# A nanobody against a bacterial MafI family immunity protein

The nanobody covers a surface of the MafI family immunity protein made of several helices, one of them acidic, and a loop that displays a histidine and a phenylalanine. All structures and binding outcomes here are computed, and none has been tested by experiment.

Target sequence: MTLATDIYAIISKIEKLHFEDPKVYDYWDDLAQVLSADEKATIQFLSRSEDKEIIDHICSVFDDVAYNLNSHEFILCIESLQTKFPDLLLAPMIEAAREAINLDEDES

Starting nanobody: EVKLVESGGGLVQPGGSLRLSCAASGSISRILSMGWYRQTPGKQRDLVADINRAGDTKYGDSVKGRFTISRDNTKNTVYLQMNSLKPEDTAVYYCYGFFNRGLTYWGQGTQVTVSS

Folding the sequences together gives this model.
Amino acid sequence: MTLATDIYAIISKIEKLHFEDPKVYDYWDDLAQVLSADEKATIQFLSRSEDKEIIDHICSVFDDVAYNLNSHEFILCIESLQTKFPDLLLAPMIEAAREAINLDEDES
Amino acid sequence: EVKLVESGGGLVQPGGSLRLSCAASGSISRILSMGWYRQTPGKQRDLVADINRAGDTKYGDSVKGRFTISRDNTKNTVYLQMNSLKPEDTAVYYCYGFFNRGLTYWGQGTQVTVSS
Repeated sequence: MTLATDIYAIISKIEKLHFEDPKVYDYWDDLAQVLSADEKATIQFLSRSEDKEIIDHICSVFDDVAYNLNSHEFILCIESLQTKFPDLLLAPMIEAAREAINLDEDES
Repeated sequence: EVKLVESGGGLVQPGGSLRLSCAASGSISRILSMGWYRQTPGKQRDLVADINRAGDTKYGDSVKGRFTISRDNTKNTVYLQMNSLKPEDTAVYYCYGFFNRGLTYWGQGTQVTVSS
């Protein structure tokens, strides 16, 4: 199956949840896992995305994906999304992602 | 930063109606769900109504059939139409918004008093 199909399916499930449903954390974990499976495919998907609602969902797991990929190229990709979608509040999530990479490097 | 701006509420006779509104400001992020809880002093909060991103609604048992929640899909605003009000509906009504990234914001609370 395609990466895009998996992402859209997970996001559709998130959008159907009601307040205090703990399944949201399971679905965010699923989203992080799918986005961590193939770095090049993930960067390609994100850099080509024109749908800021999709990016707004994915930004919730930027730090988890950054930790899993341990990739400066992923950081550059999500920084470009802040420029592309300036009305999204991505900065805190991008900073968390930077710290996830830096923390791993400090521990090595 | 997100603020929830509530309006509506007040004093009404039994059988009357009120309409509450709650608008999220300061954020472009999409809300996953919004709604209301209410609290009577000395009691636990009760779910009144919730509406999710897909437009599905959920109500507390004591308000089903009398209250209607709706959402403006182009705004971060929800409305609660409260009909056939009863004295037991008297409470402080708190709007909430559950956003992406696991963030929850609460309004300041709106007093609703139903008195004969």

Numbering runs sequentially along each chain, without an antibody scheme. Each round alters the working design, the best so far, and is compared with it.

## CDR2 and its neighbouring loops

Round 1 puts tyrosine in place of the binder's Ala54 and glutamine in place of its Lys58, and the variant is predicted to bind less tightly. Ala54 makes a backbone hydrogen bond with target Glu15 and rests against target Lys16, while Lys58 lies against target His18. The variant has no reliable placement, leaving the cause open.

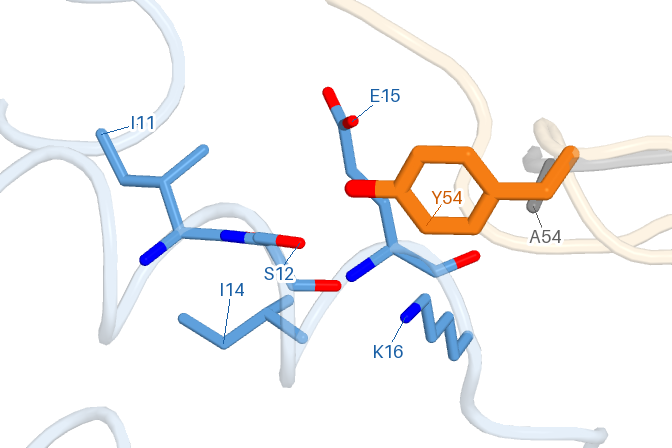
Tyrosine (orange) in place of Ala54 (gray), overlaid on the earlier pose near target Glu15 and Lys16 (blue). Only one of the repeated predictions is pictured each time, with dashes for its possible hydrogen bonds; only those that persist from model to model count as bonds in the text.

Round 2 puts asparagine in place of Ser33 and arginine in place of Ala54, and the predicted grip is far looser. Ser33 and Ala54 hydrogen-bond to the backbone of target Phe19 and Glu15, respectively. Larger side chains might disturb this close approach, but the new contacts are uncertain.

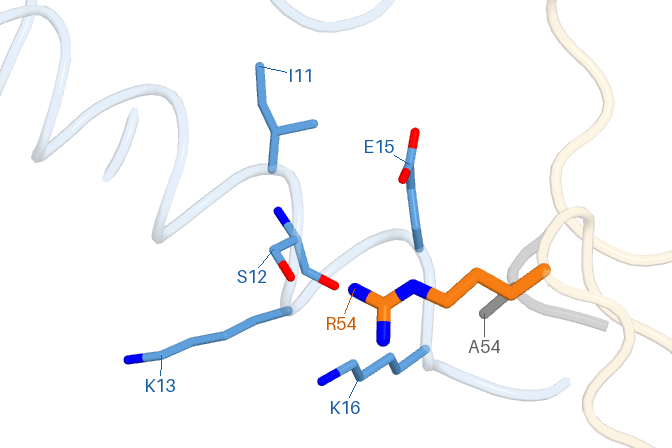
Arginine in place of Ala54, overlaid on the earlier pose near target Ser12, Glu15 and Lys16.

In round 3, with phenylalanine in place of Leu32 and glutamate in place of Arg53, predicted binding suffers badly. Leu32 nestles against target Ile14 and Trp28, and Arg53 forms a salt bridge with target Glu53. No dependable structure emerges, though crowding by the ring and repulsion between acids are both plausible.

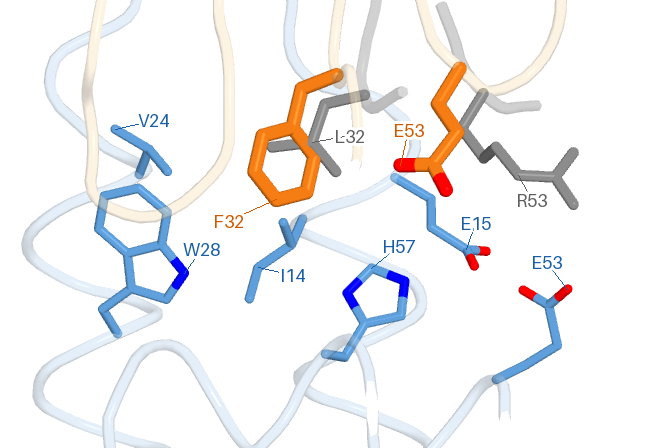
Phenylalanine in place of Leu32 and glutamate in place of Arg53, with target Ile14, Trp28 and Glu53.

Bearing valine in place of Ile28 and tyrosine in place of Asp50, the round 4 binder is expected to bind much less strongly. Ile28 only grazes target Leu89, whereas Asp50 hydrogen-bonds to target His18. The aspartate seems the greater loss, but the substitutions come together and the variant's position is unresolved.

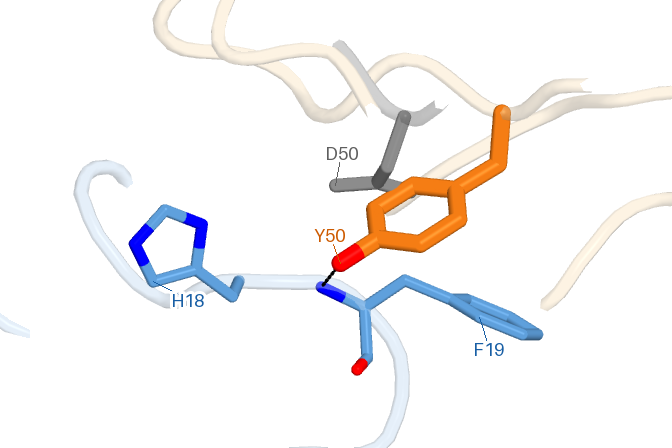
Tyrosine in place of Asp50, with target His18 and Phe19.

Round 5 puts tryptophan in place of Ala54 and methionine in place of Arg101, and the variant is predicted to bind far less tightly. Ala54 sits against target Lys16, and Arg101 against target Ser60 and Met93. Without a trustworthy pose, added bulk and lost charge are both candidate causes.

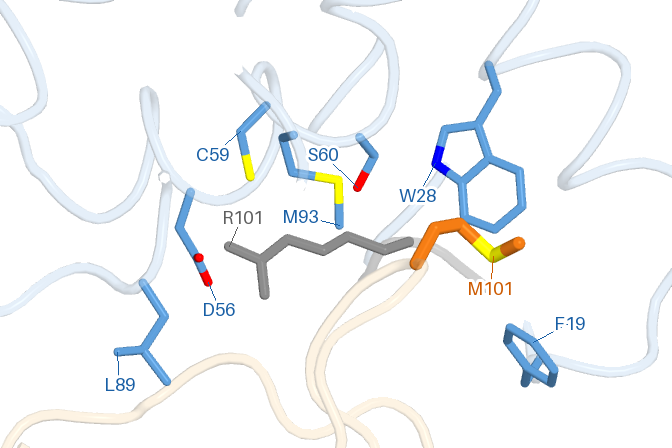
Methionine in place of Arg101, with target Asp56, Ser60 and Met93.

Round 6 puts arginine in place of Asp50, and the modelled grip is much looser. The new contacts are unknown, but a long, positive side chain probably cannot reproduce the short acid's hydrogen bond to target His18.

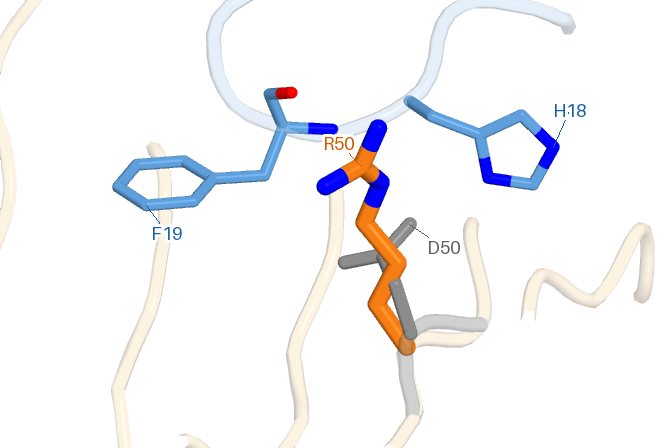
Arginine in place of Asp50, overlaid on the earlier pose near target His18 and Phe19.

In round 7, with threonine in place of Ile28 and arginine in place of Asn52, computed binding falls sharply. Ile28 is peripheral, but Asn52 hydrogen-bonds to the backbone of target Lys16 and touches target His18. Arginine may be too long here, although the variant cannot be placed well enough to tell.

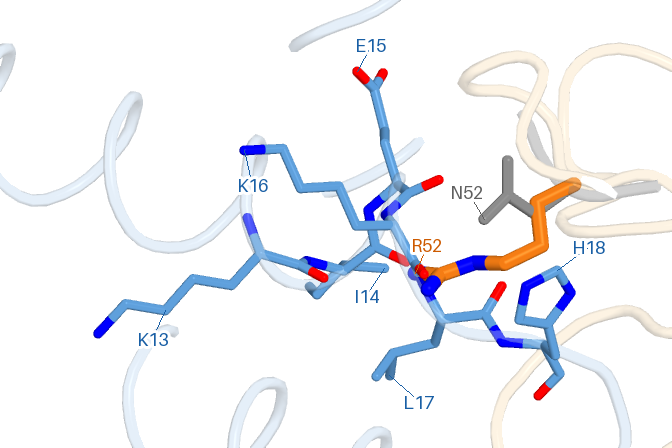
Arginine in place of Asn52, overlaid on the earlier pose near target Lys16, Leu17 and His18.

Bearing serine in place of Leu32 and phenylalanine in place of Tyr96, the round 8 binder is expected to bind far more weakly. Leu32 covers target Ile14 and Trp28, and Tyr96 meets target Phe19. Serine offers less nonpolar surface and phenylalanine lacks the hydroxyl, but no convincing pose shows which matters. The starting nanobody remains the working design.

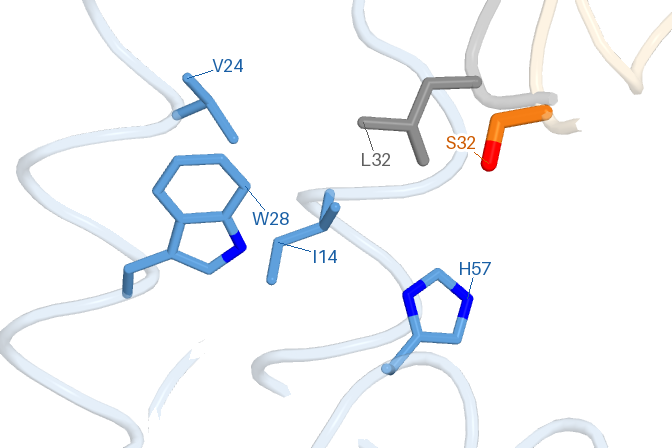
Serine in place of Leu32, with target Ile14, Val24 and Trp28.

## CDR1 and the acidic helix

Round 9 puts lysine in place of Arg30 and isoleucine in place of Arg53, and the variant is predicted to bind more tightly. Lys30 keeps the salt bridge to target Glu53 and lies along target Asp56 and His57. Ile53 still touches target Glu15 but cannot pair with target Glu53. Hydrogen bonds from binder positions 29 and 30 to target Asp56 also disappear, so the contacts do not readily explain the gain. Both substitutions carry forward.

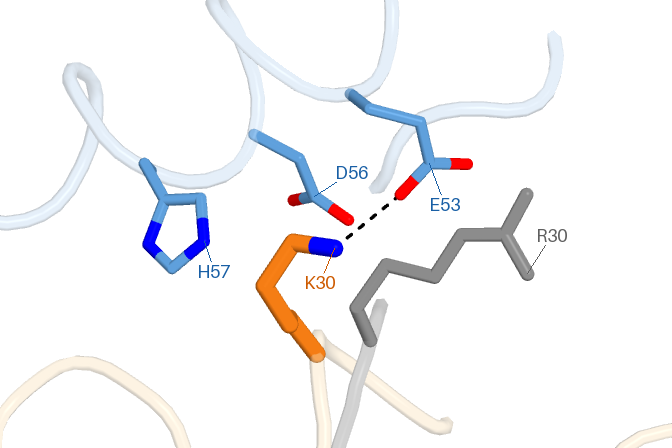
Lysine in place of Arg30, with target Glu53, Asp56 and His57.

Round 10 puts isoleucine in place of Lys30, and the predicted grip tightens. The salt bridge goes, but Ile30 fits against target Glu53, Asp56 and His57 and makes a backbone hydrogen bond to that aspartate. Binder Leu32 also regains contact with target Ile14. Fit appears to matter more than charge at this spot, and Ile30 is kept.

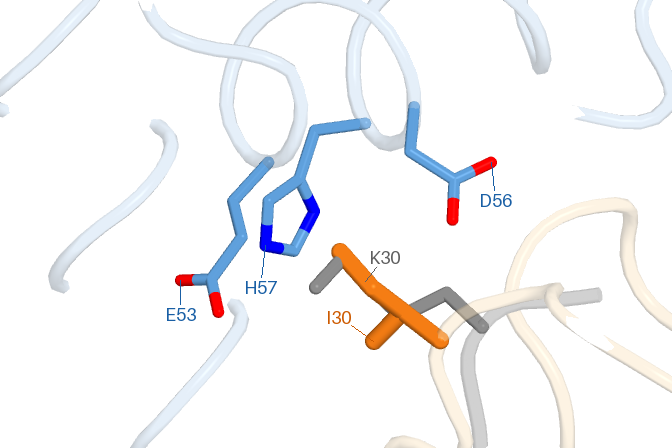
Isoleucine in place of Lys30, with target Glu53, Asp56 and His57.

## CDR2, CDR3 and the target's aromatic loop

In round 11, with serine in place of both Asn52 and Asn100, predicted binding improves. Position 52 shifts its hydrogen bonding from the backbone of target Lys16 and Leu17 to that of target Glu15. Ser100 retains a hydrogen bond to target Asp56 and adds one through its backbone to target Ser60, while binder Arg101 gains one to the backbone of target Leu88. Either serine could be responsible, and both join the working design.

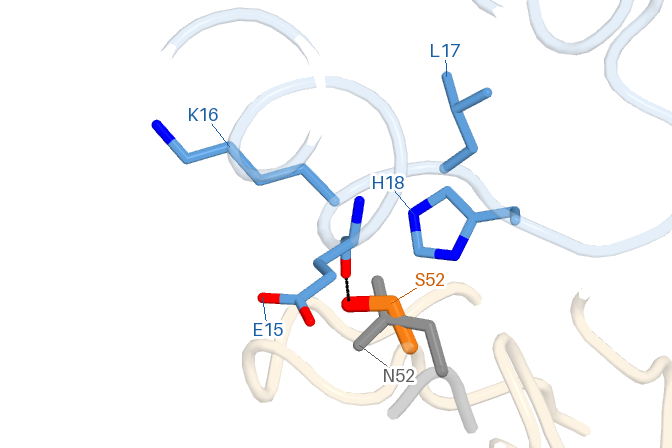
Serine in place of Asn52, with target Glu15, Lys16 and Leu17.

Bearing aspartate in place of Ser52 and alanine in place of Tyr96, the round 12 binder is expected to bind much less strongly. Its placement is uncertain. A charged aspartate cannot donate a hydrogen bond to the backbone of target Glu15 as serine can, and alanine removes a ring from beside target Phe19, so both may contribute.

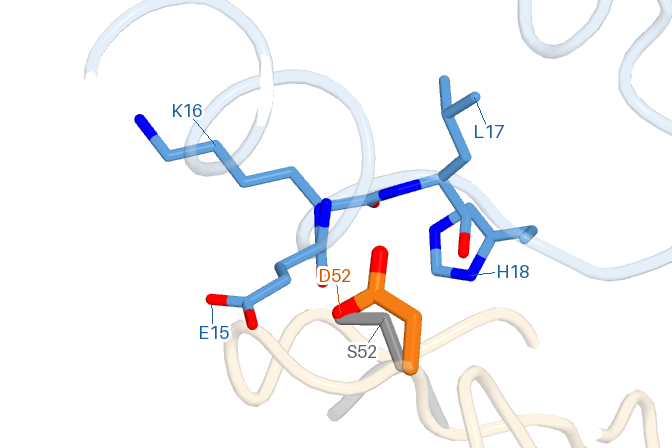
Aspartate in place of Ser52, overlaid on the earlier pose near target Glu15 and Lys16.

Round 13 puts arginine in place of Ala54 and threonine in place of Arg101, and the variant is predicted to bind less tightly. Arg54 adds a salt bridge to target Glu15 and a hydrogen bond to target Ser12. Thr101 reaches only target Met93, giving up the salt bridge to target Asp56 and the contacts with target Cys59 and Leu88. These losses may outweigh the gains, and neither substitution is kept.

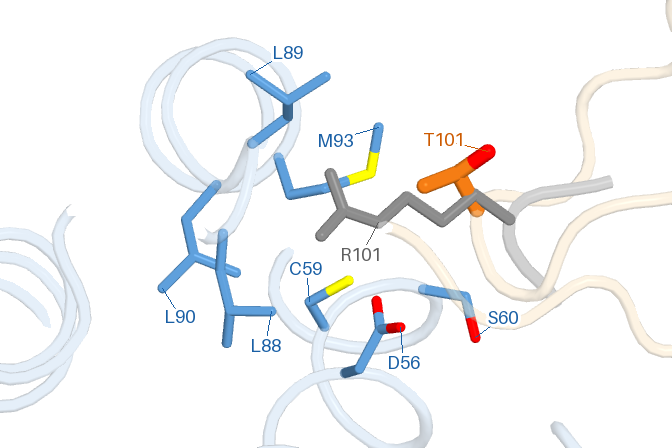
Threonine in place of Arg101, with target Asp56, Cys59, Leu88 and Met93.

Round 14 puts threonine in place of Ser52 and arginine in place of Ile53, and the modelled grip is tighter. Thr52 exchanges serine's hydrogen bond for broader contact along target Lys16, Leu17 and His18. Where isoleucine simply touches target Glu15, the restored Arg53 bonds to it backbone to backbone and forms salt bridges with both it and target Glu53. Binder Asp50 gains a hydrogen bond to the backbone of target Phe19, though binder Tyr37 loses one to target Glu20. Packing and charge pairing may both help, and both substitutions carry forward.

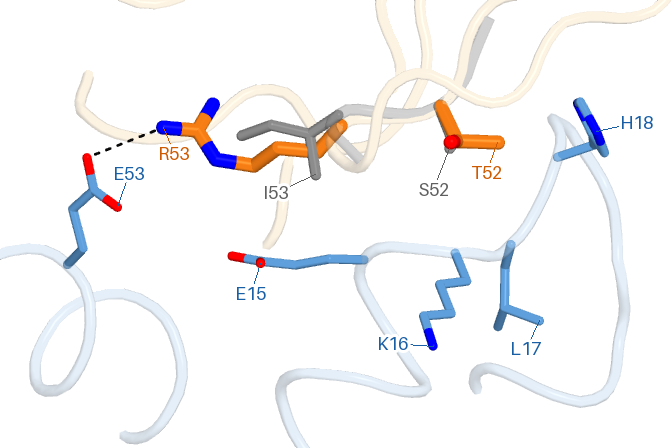
Threonine in place of Ser52 and arginine in place of Ile53, with target Glu15 to His18 and Glu53.

In round 15, with asparagine in place of Tyr96, computed binding suffers. Asn96 still meets target Phe19, but binder Ser33 shifts its packing from that residue to target His18. A small amide probably covers the phenyl ring less well than an aromatic side chain does, and Tyr96 stays.

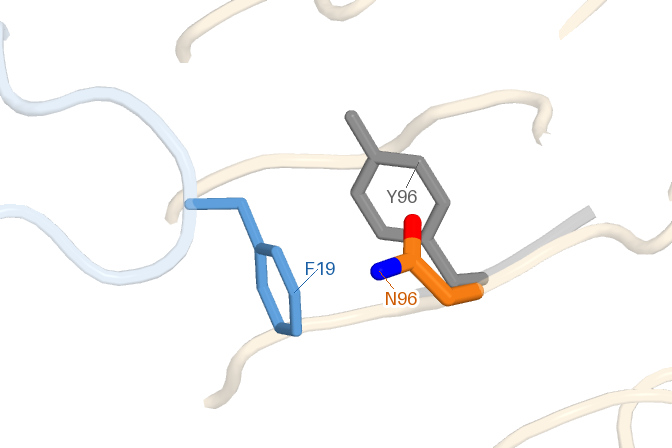
Asparagine in place of Tyr96, with target Phe19.

Bearing asparagine in place of Thr52 and serine in place of Arg53, the round 16 binder is expected to bind far more weakly. Asn52 hydrogen-bonds to the backbone of target Lys16 but loses contact with target Leu17. Ser53 only brushes target Glu15, offering neither arginine's salt bridges nor isoleucine's packing, which may explain part of the drop. The working design is unchanged.

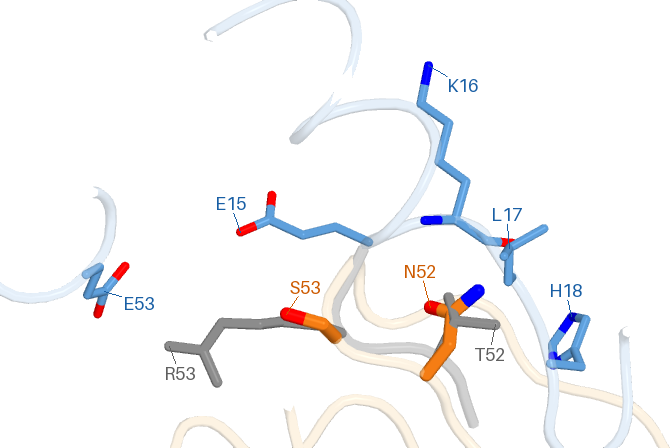
Asparagine in place of Thr52 and serine in place of Arg53, with target Glu15 to His18 and Glu53.

## Around target Asp56 and Glu15

Round 17 puts leucine in place of Ile30 and valine in place of Ser33, and the variant is predicted to bind less tightly. Like isoleucine, Leu30 covers target Glu53, Asp56 and His57. Val33 touches target His18 and Phe19 but lacks the hydroxyl that bonds to the latter's backbone, a plausible cause that this pair does not isolate. Both are set aside.

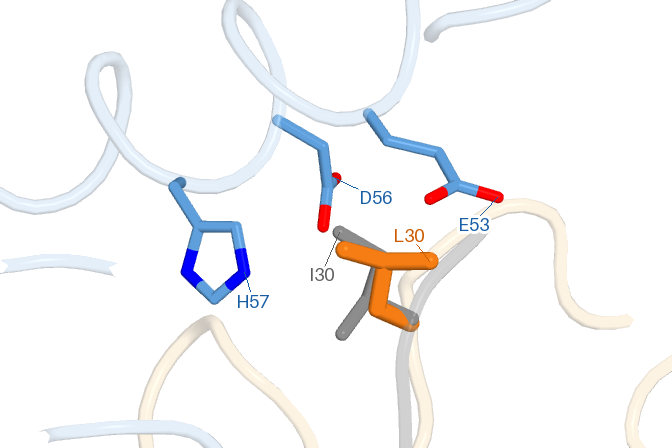
Leucine in place of Ile30, with target Glu53, Asp56 and His57.

Round 18 puts glycine in place of Asp50 and aspartate in place of Ser100, and the predicted grip is far looser. Glycine forfeits the hydrogen bonds to target His18 and Phe19. Asp100 brings a negative charge close to target Asp56, where serine offers a hydrogen bond, and binder Arg101 loses its bond to target Leu88. Both substitutions look costly, and neither is kept.

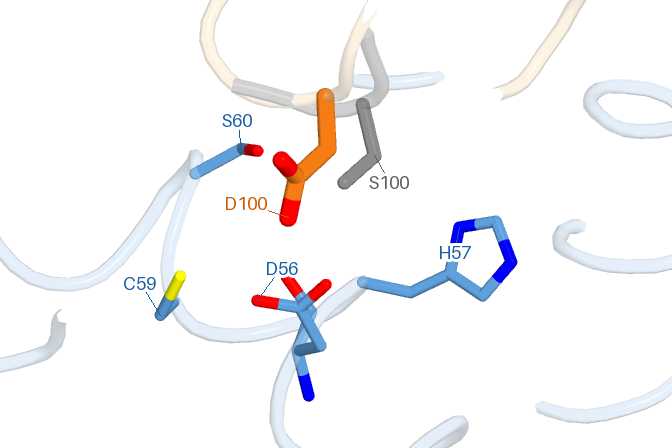
Aspartate in place of Ser100, with target Asp56 and Ser60.

In round 19, with proline in place of Arg53 and serine in place of Ala54, modelled binding weakens. Pro53 still touches target Glu15 but forms no salt bridges, and Ser54 scarcely reaches target Glu15 and Lys16. Both positions lose their backbone hydrogen bonds to that glutamate, perhaps partly because proline lacks an amide hydrogen and constrains the loop. The pair is dropped.

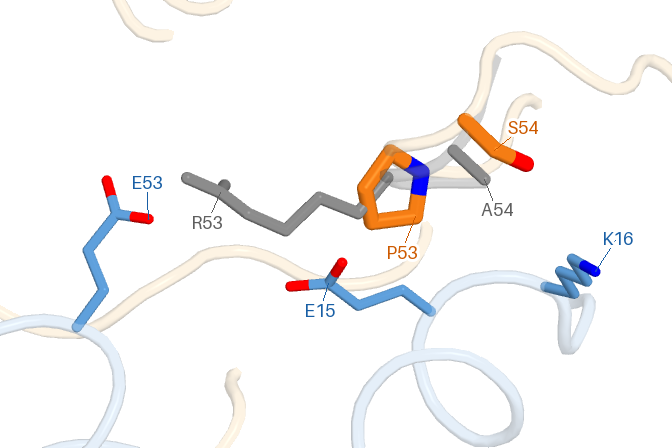
Proline in place of Arg53 and serine in place of Ala54, with target Glu15, Lys16 and Glu53.

## The whole interface

The best design overall comes from round 14 and is predicted, with a confidently modelled interface, to bind far better than the starting nanobody. It carries isoleucine in place of Arg30, threonine in place of Asn52 and serine in place of Asn100.

Final nanobody: EVKLVESGGGLVQPGGSLRLSCAASGSISIILSMGWYRQTPGKQRDLVADITRAGDTKYGDSVKGRFTISRDNTKNTVYLQMNSLKPEDTAVYYCYGFFSRGLTYWGQGTQVTVSS

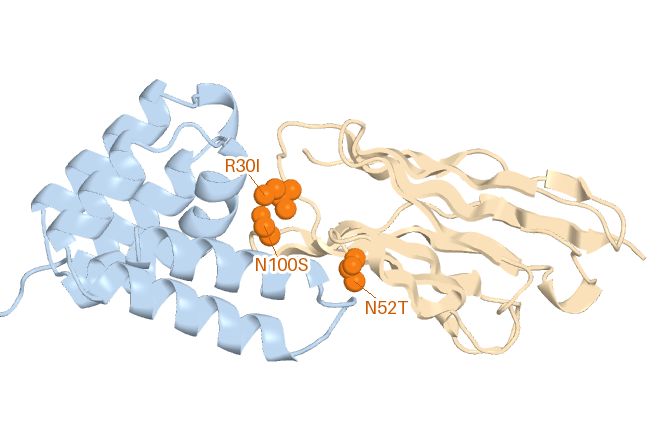
The final complex, with the target pale blue, the binder pale orange and the side chains that differ from the start as orange spheres.

At the target's His18 and Phe19, the predictions favor short polar partners alongside aromatic cover. The binder's Ser33 and Asp50 supply hydrogen bonds, while its Tyr37, Tyr96, Phe98 and Trp106 surround the phenylalanine. Along target Glu15 to His18, they favor a compact residue such as threonine at binder position 52, paired with arginine at 53 and alanine at 54, whose backbones bond to the target's.

On the acidic helix, the predictions favor isoleucine at binder position 30, a small neutral hydrogen-bonding residue at 100, and an arginine at 101 that spans target Asp56 and Leu88. They argue against replacing binder Asp50 or stripping the ring from position 96. On the weaker evidence of paired substitutions, they also discourage bulk at binder positions 52 and 54, acids at 52, 53 and 100, and giving up the binder's Leu32 or Ser33.